# Shaping a minibinder against an ASCH domain protein

This site posed a problem of mixed chemistry. Aromatic and aliphatic side chains lay among charged residues and loop backbone, so a binder had to cover greasy surface while accommodating polar groups that would otherwise face water. The target was an ASCH domain-containing protein from Hyphomicrobiales, and the binder was a three-helix protein of 67 residues.

Target sequence: MTNLDLFKQDFVLSIKPEYATRIVDGLKKVELRRRFPYGTATDAKLFIYATVPLQAVLGYATIEEVRRLPVPEIWRQYHEVAYIDKPAFDEYYGDLGEGYVLVLRDPVKLDIPVPLDELKAKLKFTPPQSFTYADDAFRKIIYGH

Starting binder: QLSEEEKNRLLMELFHYAMSQLPNLSPAQKEKKRQQFKQLSSEDKVEILKEHFEGFGHDDIDWSIFQ

A model of the two together, with the target as the first chain:
Amino acid sequence: MTNLDLFKQDFVLSIKPEYATRIVDGLKKVELRRRFPYGTATDAKLFIYATVPLQAVLGYATIEEVRRLPVPEIWRQYHEVAYIDKPAFDEYYGDLGEGYVLVLRDPVKLDIPVPLDELKAKLKFTPPQSFTYADDAFRKIIYGH
Amino acid sequence: QLSEEEKNRLLMELFHYAMSQLPNLSPAQKEKKRQQFKQLSSEDKVEILKEHFEGFGHDDIDWSIFQ
């Protein structure tokens, strides 16, 4: 399925601080997930919320594509740019036969991260367990920082 | 076994639910997307919805009823 754009939206993604910083610094070129909407996320913005102890949006990137692949293929193709060691990779995917790769481009690191306390005050924002939609109010706050 | 009419009705209901969860769409934009979806084959409708709902972790939908 290609490019019908029926469900296209931007996303907020919760990511451990070490991976989040590598994304906005342009080092980590892919984000690995057990599940992610496939086929309609191309060119969406991915807002990077770093979890504890940072608890802040560090920046964003653009999703170039989302690939659904057998887990061994994810390792073979992306381990050099995924910034995860093999034991952690194996633990993360467990018994899953396939996973999702978010290929990222155009990372933007905010000069000043937007802390969770500000997001809660302005938006009643709750960090997602994994990801959620980024609505206009959220995007305006991030882009205005 | 569901008739083809019943299958299409359920697919349109699932689509409506998915659209209701999207932020930042006007009623006119939602209607345009509904028309695009409506004209798809049943196989394409199932594929689109399955990818969407499984990507969000909705594993409780029995997709085999559309086969």

All structures came from computer models, and all effects on binding were predicted from them rather than measured. A script chose the substitutions and applied them to the best design so far, called the template. Substituted positions always belong to the binder.

## 1. Gly55Phe and Gly57Gln

Gly55, in helix 3, grazed the target's Arg35, Phe36, Pro37 and Phe131, while Gly57, in the following loop, grazed only Arg35. Of template and variant, the better predicted binder was the template, by far.

The variant could not be placed reliably on the target. Glycine fits tight spaces and permits unusual backbone angles, and either property may have been needed at one of these positions.

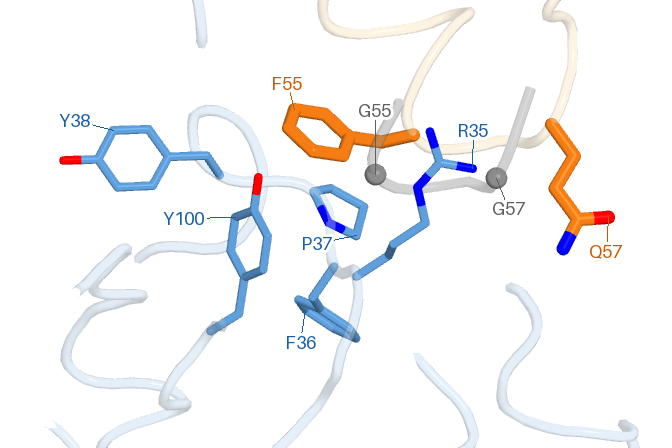
Gly55Phe and Gly57Gln near target Arg35, Phe36 and Pro37, with old side chains in gray, new ones in orange and target residues in blue. The close-ups each come from a single predicted structure, whose polar contacts are dashed; a bond that most other predictions lack is treated as absent in the text.

## 2. Glu54Gln and Gly55Leu

Glu54, in helix 3, hydrogen-bonded through its backbone to target Arg35, next to the light contacts of Gly55. The call for this pair was that predicted binding went sharply down.

Again no dependable complex emerged. A second bulky replacement suggested a shortage of room at position 55, although removing the neighboring charge could also have contributed.

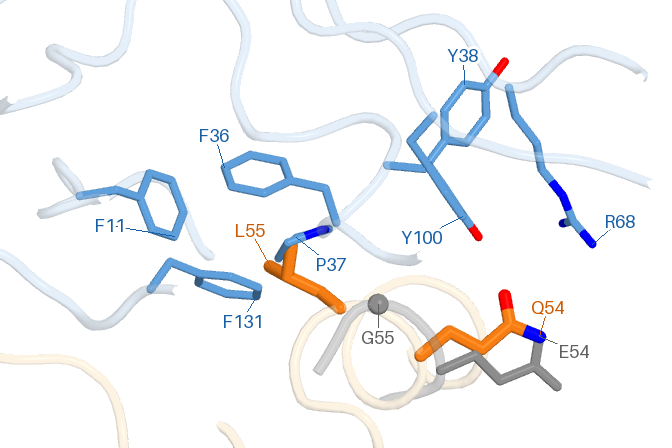
Glu54Gln and Gly55Leu, overlaid on the template's pose, near target Phe36, Pro37, Tyr38 and Arg68.

## 3. Asn24Asp

Asn24, in the loop after helix 1, rested against target Asp135 and Asp136 and hydrogen-bonded to the backbone of Asp136. Asn24Asp pushed predicted binding upward, and the variant became the template.

Asp24 kept those contacts and added a salt bridge to target Arg139. Aspartate has nearly the shape of asparagine, so it supplied a charge with little change in bulk. The attraction to Arg139 apparently outweighed repulsion from nearby Asp136.

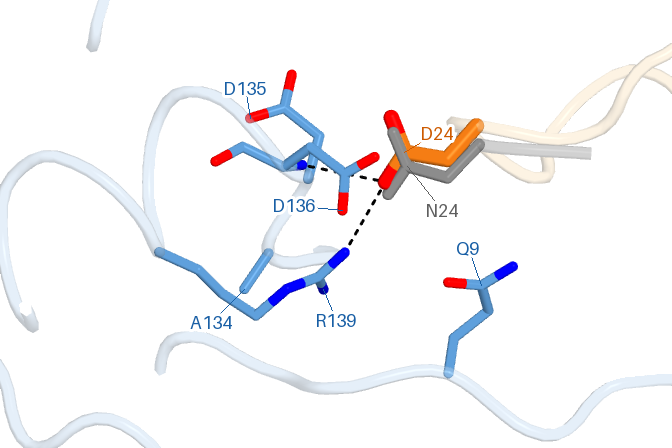
Asn24Asp beside target Asp135, Asp136 and Arg139.

## 4. Asp24Ser and Leu40Gln

Asp24 held the new salt bridge, and Leu40, in the loop after helix 2, lay against target Leu4. The predicted consequence for complex formation was a large loss.

The modelled arrangement was too uncertain to interpret. Serine lacks the charge to pair with Arg139, and glutamine is a more polar partner for Leu4, so either substitution could have been costly.

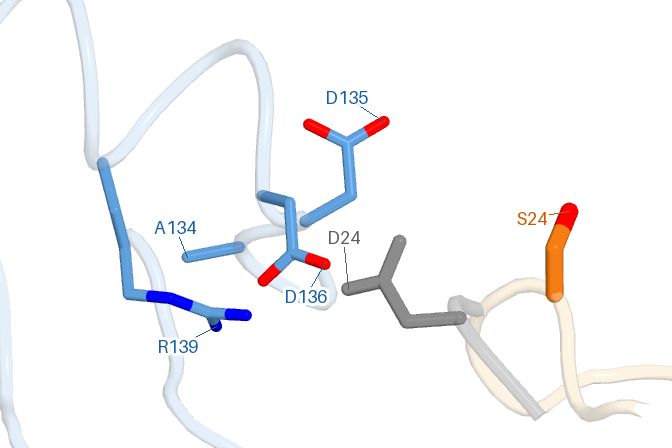
Asp24Ser, superimposed on the template's pose, near target Asp135, Asp136 and Arg139.

## 5. Gln36Lys

Gln36, in helix 2, only brushed target Leu4 and Leu6. Neither template nor variant was clearly the better predicted binder, so the template stayed.

Lys36 still brushed Leu6. Elsewhere, a salt bridge that the template made between binder Glu54 and target Arg68 disappeared. Exchanging one long polar side chain for another probably mattered little because neither engaged the target closely.

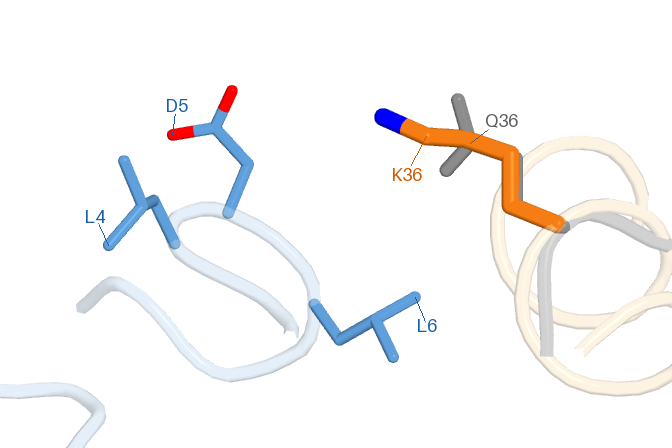
Gln36Lys alongside target Leu4, Asp5 and Leu6.

## 6. Asp44Ile and His52Ser

Both positions were in helix 3, where Asp44 had no lasting contact with the target and His52 leaned on target Phe7. Here the prediction was that binding went down.

Ile44 remained out of steady contact, and Ser52 still reached Phe7. The smaller serine may have filled that space less well, but the unchanged partners offered no clear explanation, and an effect of Ile44 could not be excluded.

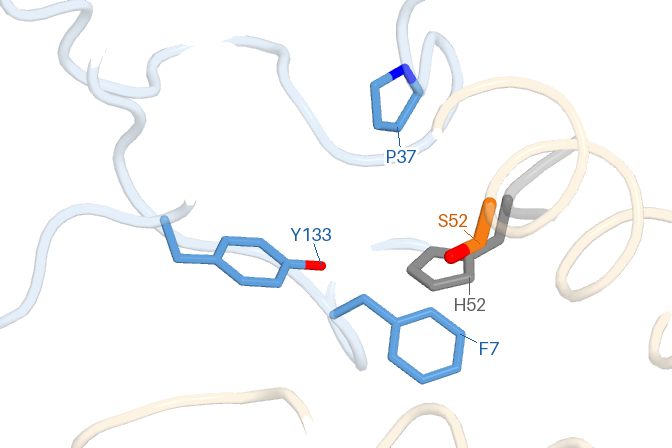
His52Ser among target Phe7, Pro37 and Tyr133.

## 7. Asp24Asn and Lys33Arg

Asp24 paired with target Arg139. Lys33, in helix 2, lay along target Leu6 and hydrogen-bonded to the backbone of Asp5. Together the substitutions moved computed binding downward.

Asn24 lost the salt bridge, while Arg33 stayed against Leu6 and bonded to that residue's backbone instead. Undoing the gain of variant 3 plausibly explained the decline, leaving the effect of arginine unresolved.

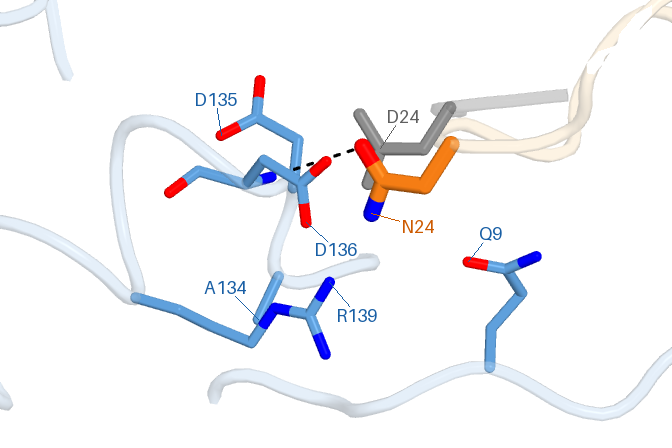
Asp24Asn beside target Asp135, Asp136 and Arg139.

## 8. Asp24Ala and Glu54Pro

Asp24 and Glu54 formed salt bridges with target Arg139 and Arg68, respectively, and the backbone of Glu54 bonded to target Arg35. For complex formation, the expected result was a heavy loss.

No trustworthy binding geometry was found. Two negative charges had gone, and proline, which lacks a backbone amide hydrogen, might also have distorted helix 3.

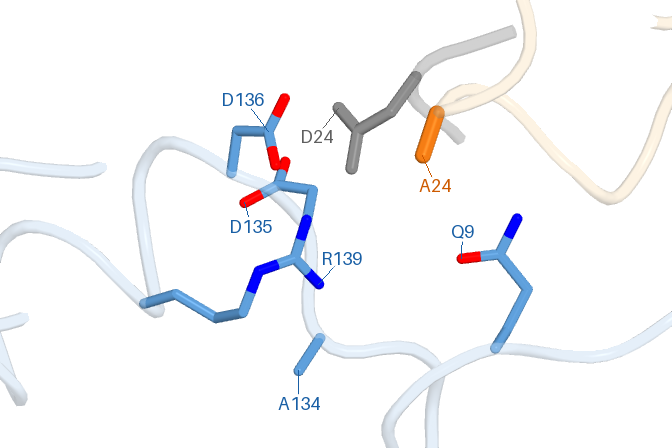
Asp24Ala, laid over the template's pose, near target Asp135, Asp136 and Arg139.

## 9. Ile48Tyr and Gly55Asp

Ile48, in helix 3, nestled against target Leu6 and Phe7. In this template, Gly55 shared a backbone-to-backbone hydrogen bond with target Phe36. Of the two designs, the template was predicted to bind far better.

The variant had no well-defined position on the target. Tyrosine may have crowded the hydrophobic contact, or a side chain at position 55 may have blocked the close approach of the two backbones, which would also fit variants 1 and 2.

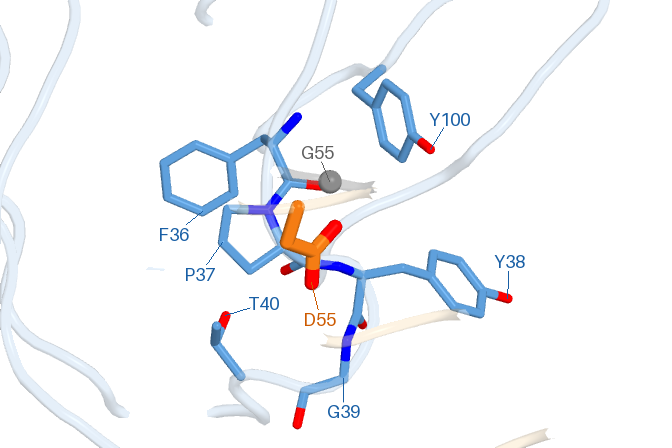
Gly55Asp, overlaid on the template's pose, beside target Phe36, Pro37, Tyr38 and Gly39.

## 10. Gln21Val and His52Val

Gln21, in helix 1, made glancing contact with target Tyr133, and His52 sat against target Phe7. The computed verdict was that binding fell steeply.

New contacts could not be assigned with confidence. Valine is short, branches close to the backbone and is less comfortable in helices than glutamine. Poorer fit or weakened helices were both possible, with neither position singled out.

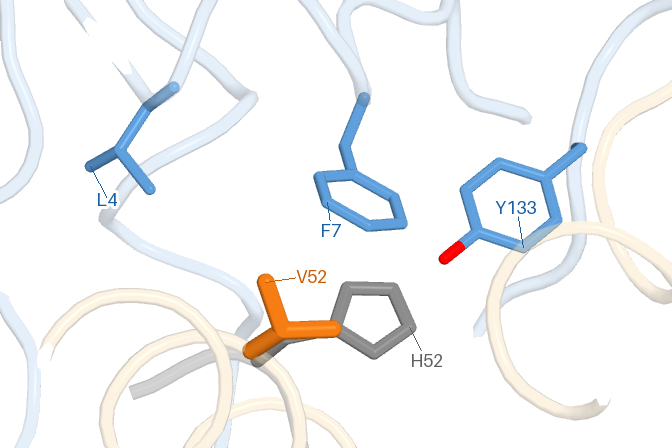
His52Val near target Leu4, Phe7 and Tyr133.

## 11. Gln36Phe and Glu51Asp

Gln36 skimmed target Leu4 and Leu6, while Glu51, in helix 3, rested on target Tyr38. This pair pushed predicted binding upward, and both substitutions entered the template.

Phe36 lay against target Met1, Thr2, Asn3 and Leu6. Asp51 kept the Tyr38 contact and paired with target Arg68, which binder Glu54 released. Binder Lys33 also reached target Met1 and binder Ile48 reached Asn3, while binder Leu40 left Leu4.

A broad ring plausibly gave the target's N-terminal segment a better surface to settle on than glutamine or lysine had. The shorter acid arrived with it, however, so the credit could not be divided.

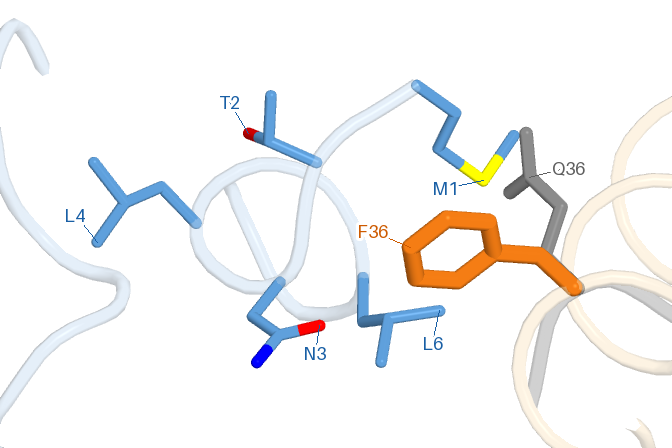
Gln36Phe beside target Met1, Thr2, Asn3 and Leu6.

## 12. Lys33Glu

Lys33 now touched target Met1 and Leu6 and hydrogen-bonded to the backbones of Asp5 and Leu6. Reversing its charge brought a large predicted loss in complex formation.

Glu33 retained only the Leu6 contact. Binder Met19 lost target Phe7, binder Pro23 lost its hydrogen bond to Gln9, and binder Phe36 lost Met1. New contacts from binder Ile48 and Asp51 did not compensate.

Lysine can donate hydrogen bonds to backbone carbonyls, whereas charged glutamate cannot. This single substitution therefore suggested that a positive donor helped hold the target's N-terminal segment in place.

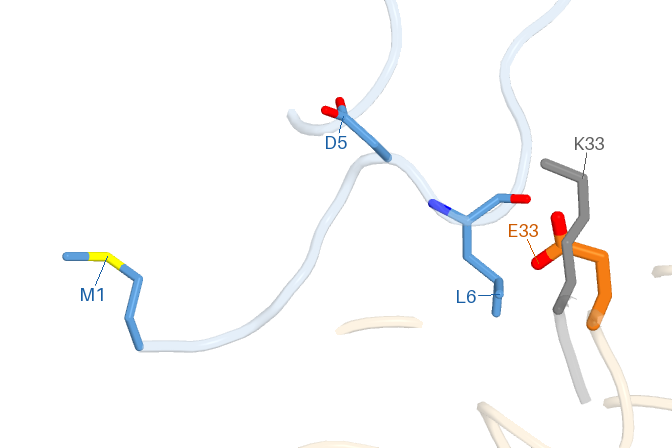
Lys33Glu next to target Met1, Asp5 and Leu6.

## 13. Leu25Val and His52Gln

Leu25, in the loop after helix 1, scarcely reached target Gln9, and His52 lay against target Phe7. Between template and variant, the better predicted binder was the variant, which was carried forward.

Val25 remained marginal. Gln52 kept the Phe7 contact and added hydrogen bonds to target Thr40 and Tyr133. Its neighbor Asp51 gained contact with target Pro37 and bonds to the backbones of Tyr38 and Gly39.

Glutamine's flexible amide can both donate and accept hydrogen bonds, with a reach that serine and valine lack. That made position 52 the likelier source of the gain, although Val25 was never tested separately.

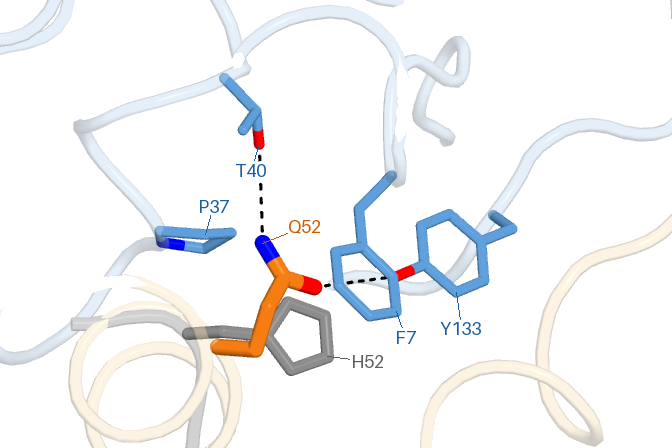
His52Gln among target Phe7, Pro37, Thr40 and Tyr133.

## 14. Asp24Tyr and Lys33Val

Asp24 linked the binder to target Asp136 and Arg139, and Lys33 bonded to the target backbone at Asp5 and Leu6. The call this time was that predicted binding dropped greatly.

Modelling gave no convincing complex. Tyrosine could not supply the negative charge, nor valine the side-chain hydrogen bonds, so two separate polar attachments were probably weakened at once.

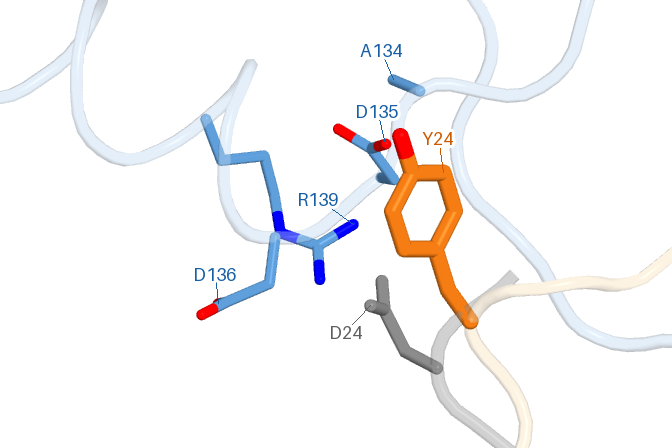
Asp24Tyr, superimposed on the template's pose, near target Asp135, Asp136 and Arg139.

## 15. Phe36Ile and Asp51Ile

Binder Phe36 covered target Met1, Thr2, Asn3 and Leu6. Asp51 touched target Pro37 and Tyr38 and bonded to the backbones of Tyr38 and Gly39. The two isoleucines drove expected binding downward.

Ile36 reached only Leu6, and Ile51 kept its packing but lost the hydrogen bonds. Binder Lys33 also lost Met1, and binder Ile48 lost Asn3 and Leu6. Hydrophobicity alone seemed to replace neither the ring's breadth nor the acid's bonding, though their separate costs were unknown.

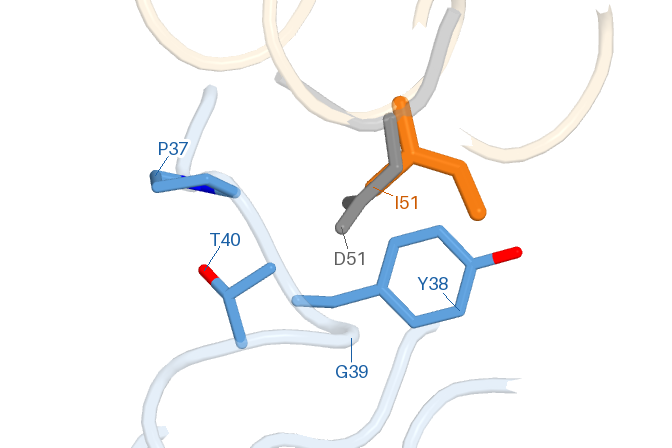
Asp51Ile against target Pro37, Tyr38, Gly39 and Thr40.

## 16. Leu22Ala and Phe37Met

Leu22, just beyond helix 1, fitted against target Phe7, Gln9 and Tyr133, while Phe37, in helix 2, met target Leu6. The modelled consequence for complex formation was a severe loss.

The binder's placement became uncertain. Alanine removed most of a side chain that had touched two aromatic residues, and methionine replaced a rigid ring with a flexible chain. Either could have loosened the hydrophobic center of the interface.

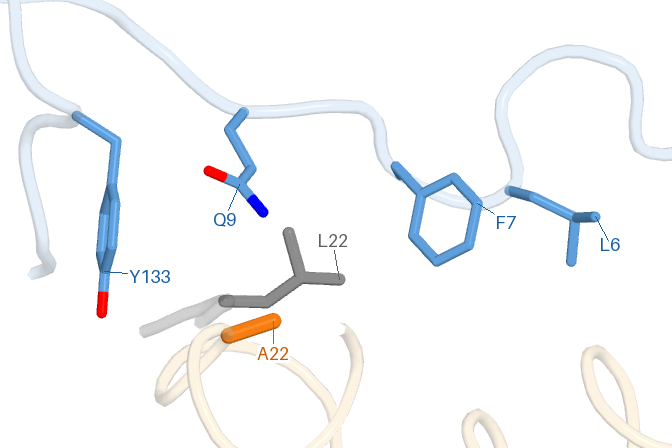
Leu22Ala near target Phe7, Gln9 and Tyr133.

## 17. Phe36Leu and Leu49Lys

Binder Phe36 supported the target's N-terminal residues, whereas Leu49, in helix 3, only grazed target Phe7. Of the two designs, the template was much the better predicted binder.

No reliable docking was obtained. Leucine may have covered less of the target than the ring had, and lysine may have put a charge where the binder's helices needed hydrophobic packing.

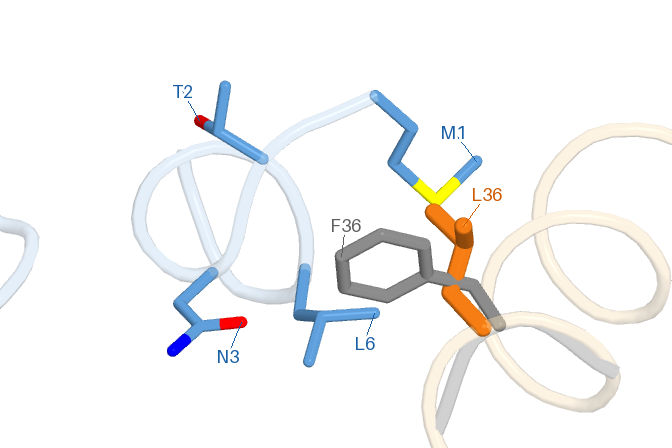
Phe36Leu, laid over the template's pose, near target Met1, Thr2, Asn3 and Leu6.

## 18. Phe15Arg and Leu22Phe

Phe15, in helix 1, pressed against target Leu6 and Phe7, and Leu22 touched target Phe7, Gln9 and Tyr133. The prediction here put binding far down.

The complex was too poorly defined to show new contacts. Burying arginine's charge against nonpolar side chains would probably be expensive, and phenylalanine may not have fitted the space occupied by leucine.

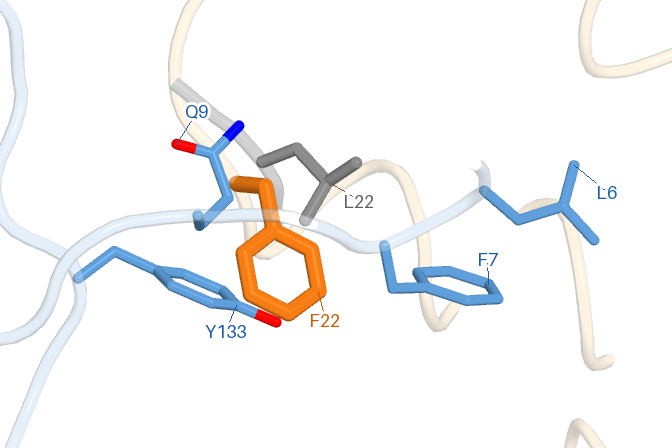
Leu22Phe, overlaid on the template's pose, near target Phe7, Gln9 and Tyr133.

## 19. Phe15Lys and Leu22Tyr

Phe15 and Leu22, which shared target Phe7 as a partner, were replaced again. These substitutions pushed computed binding steeply downward, and the template was retained.

This variant also lacked a credible bound arrangement. Like the previous one, it combined a positive charge at position 15 with a ring at position 22, so charge burial and crowding remained inseparable explanations.

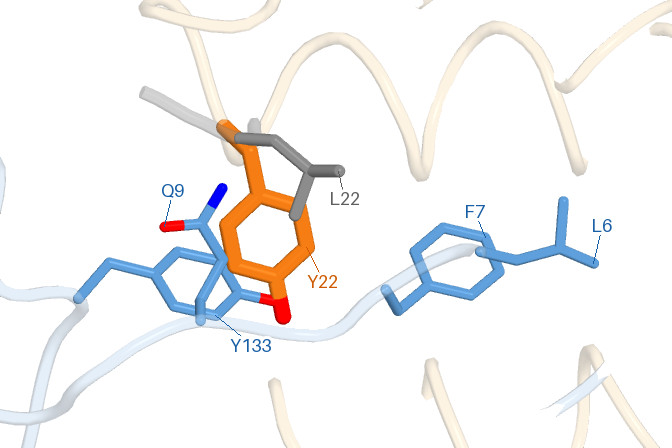
Leu22Tyr, superimposed on the template's pose, near target Phe7, Gln9 and Tyr133.

## The resulting design

The best design overall was variant 13, which carried Asn24Asp, Leu25Val, Gln36Phe, Glu51Asp and His52Gln. It was predicted to bind far better than the starting binder, and its interface was modelled with confidence.

Final binder: QLSEEEKNRLLMELFHYAMSQLPDVSPAQKEKKRQFFKQLSSEDKVEILKDQFEGFGHDDIDWSIFQ

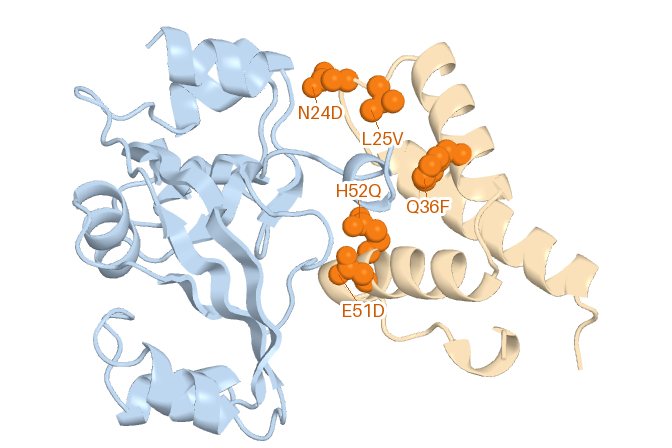
The whole final complex, with the target in pale blue, the binder in pale orange and side chains that differ from the start as orange spheres.

## What this target wants from a binder

The predictions favored a hydrophobic center around target Leu6 and Phe7, supplied by binder Phe15, Ala18, Met19, Leu22, Phe37 and Ile48. An aromatic ring at binder position 36 extended that surface to the target's N-terminus. Binder Phe56 covered target Pro37, Phe131 and Tyr133, Pro23 bonded through its backbone to target Gln9, and Asp59 paired with target Arg35, although these three were never varied.

Around this center, the models preferred polar side chains with specific partners. Single substitutions supported aspartate at position 24, facing target Arg139, and lysine over glutamate at position 33, facing the backbone of target Asp5 and Leu6. Aspartate at 51 suited the backbone of target Tyr38 and Gly39, and glutamine at 52 reached target Thr40 and Tyr133. Like the ring at 36, these last two improved predicted binding only as members of pairs.

The clearest thing to avoid was a negative charge at position 33. Paired substitutions also argued, less directly, against replacing Gly55, putting a positive charge at 15 or 49, shrinking or enlarging Leu22, shortening residue 52, or placing proline in helix 3. Overall, the predictions favored keeping the hydrophobic center intact and matching the reach and chemistry of each surrounding side chain to the target group opposite it.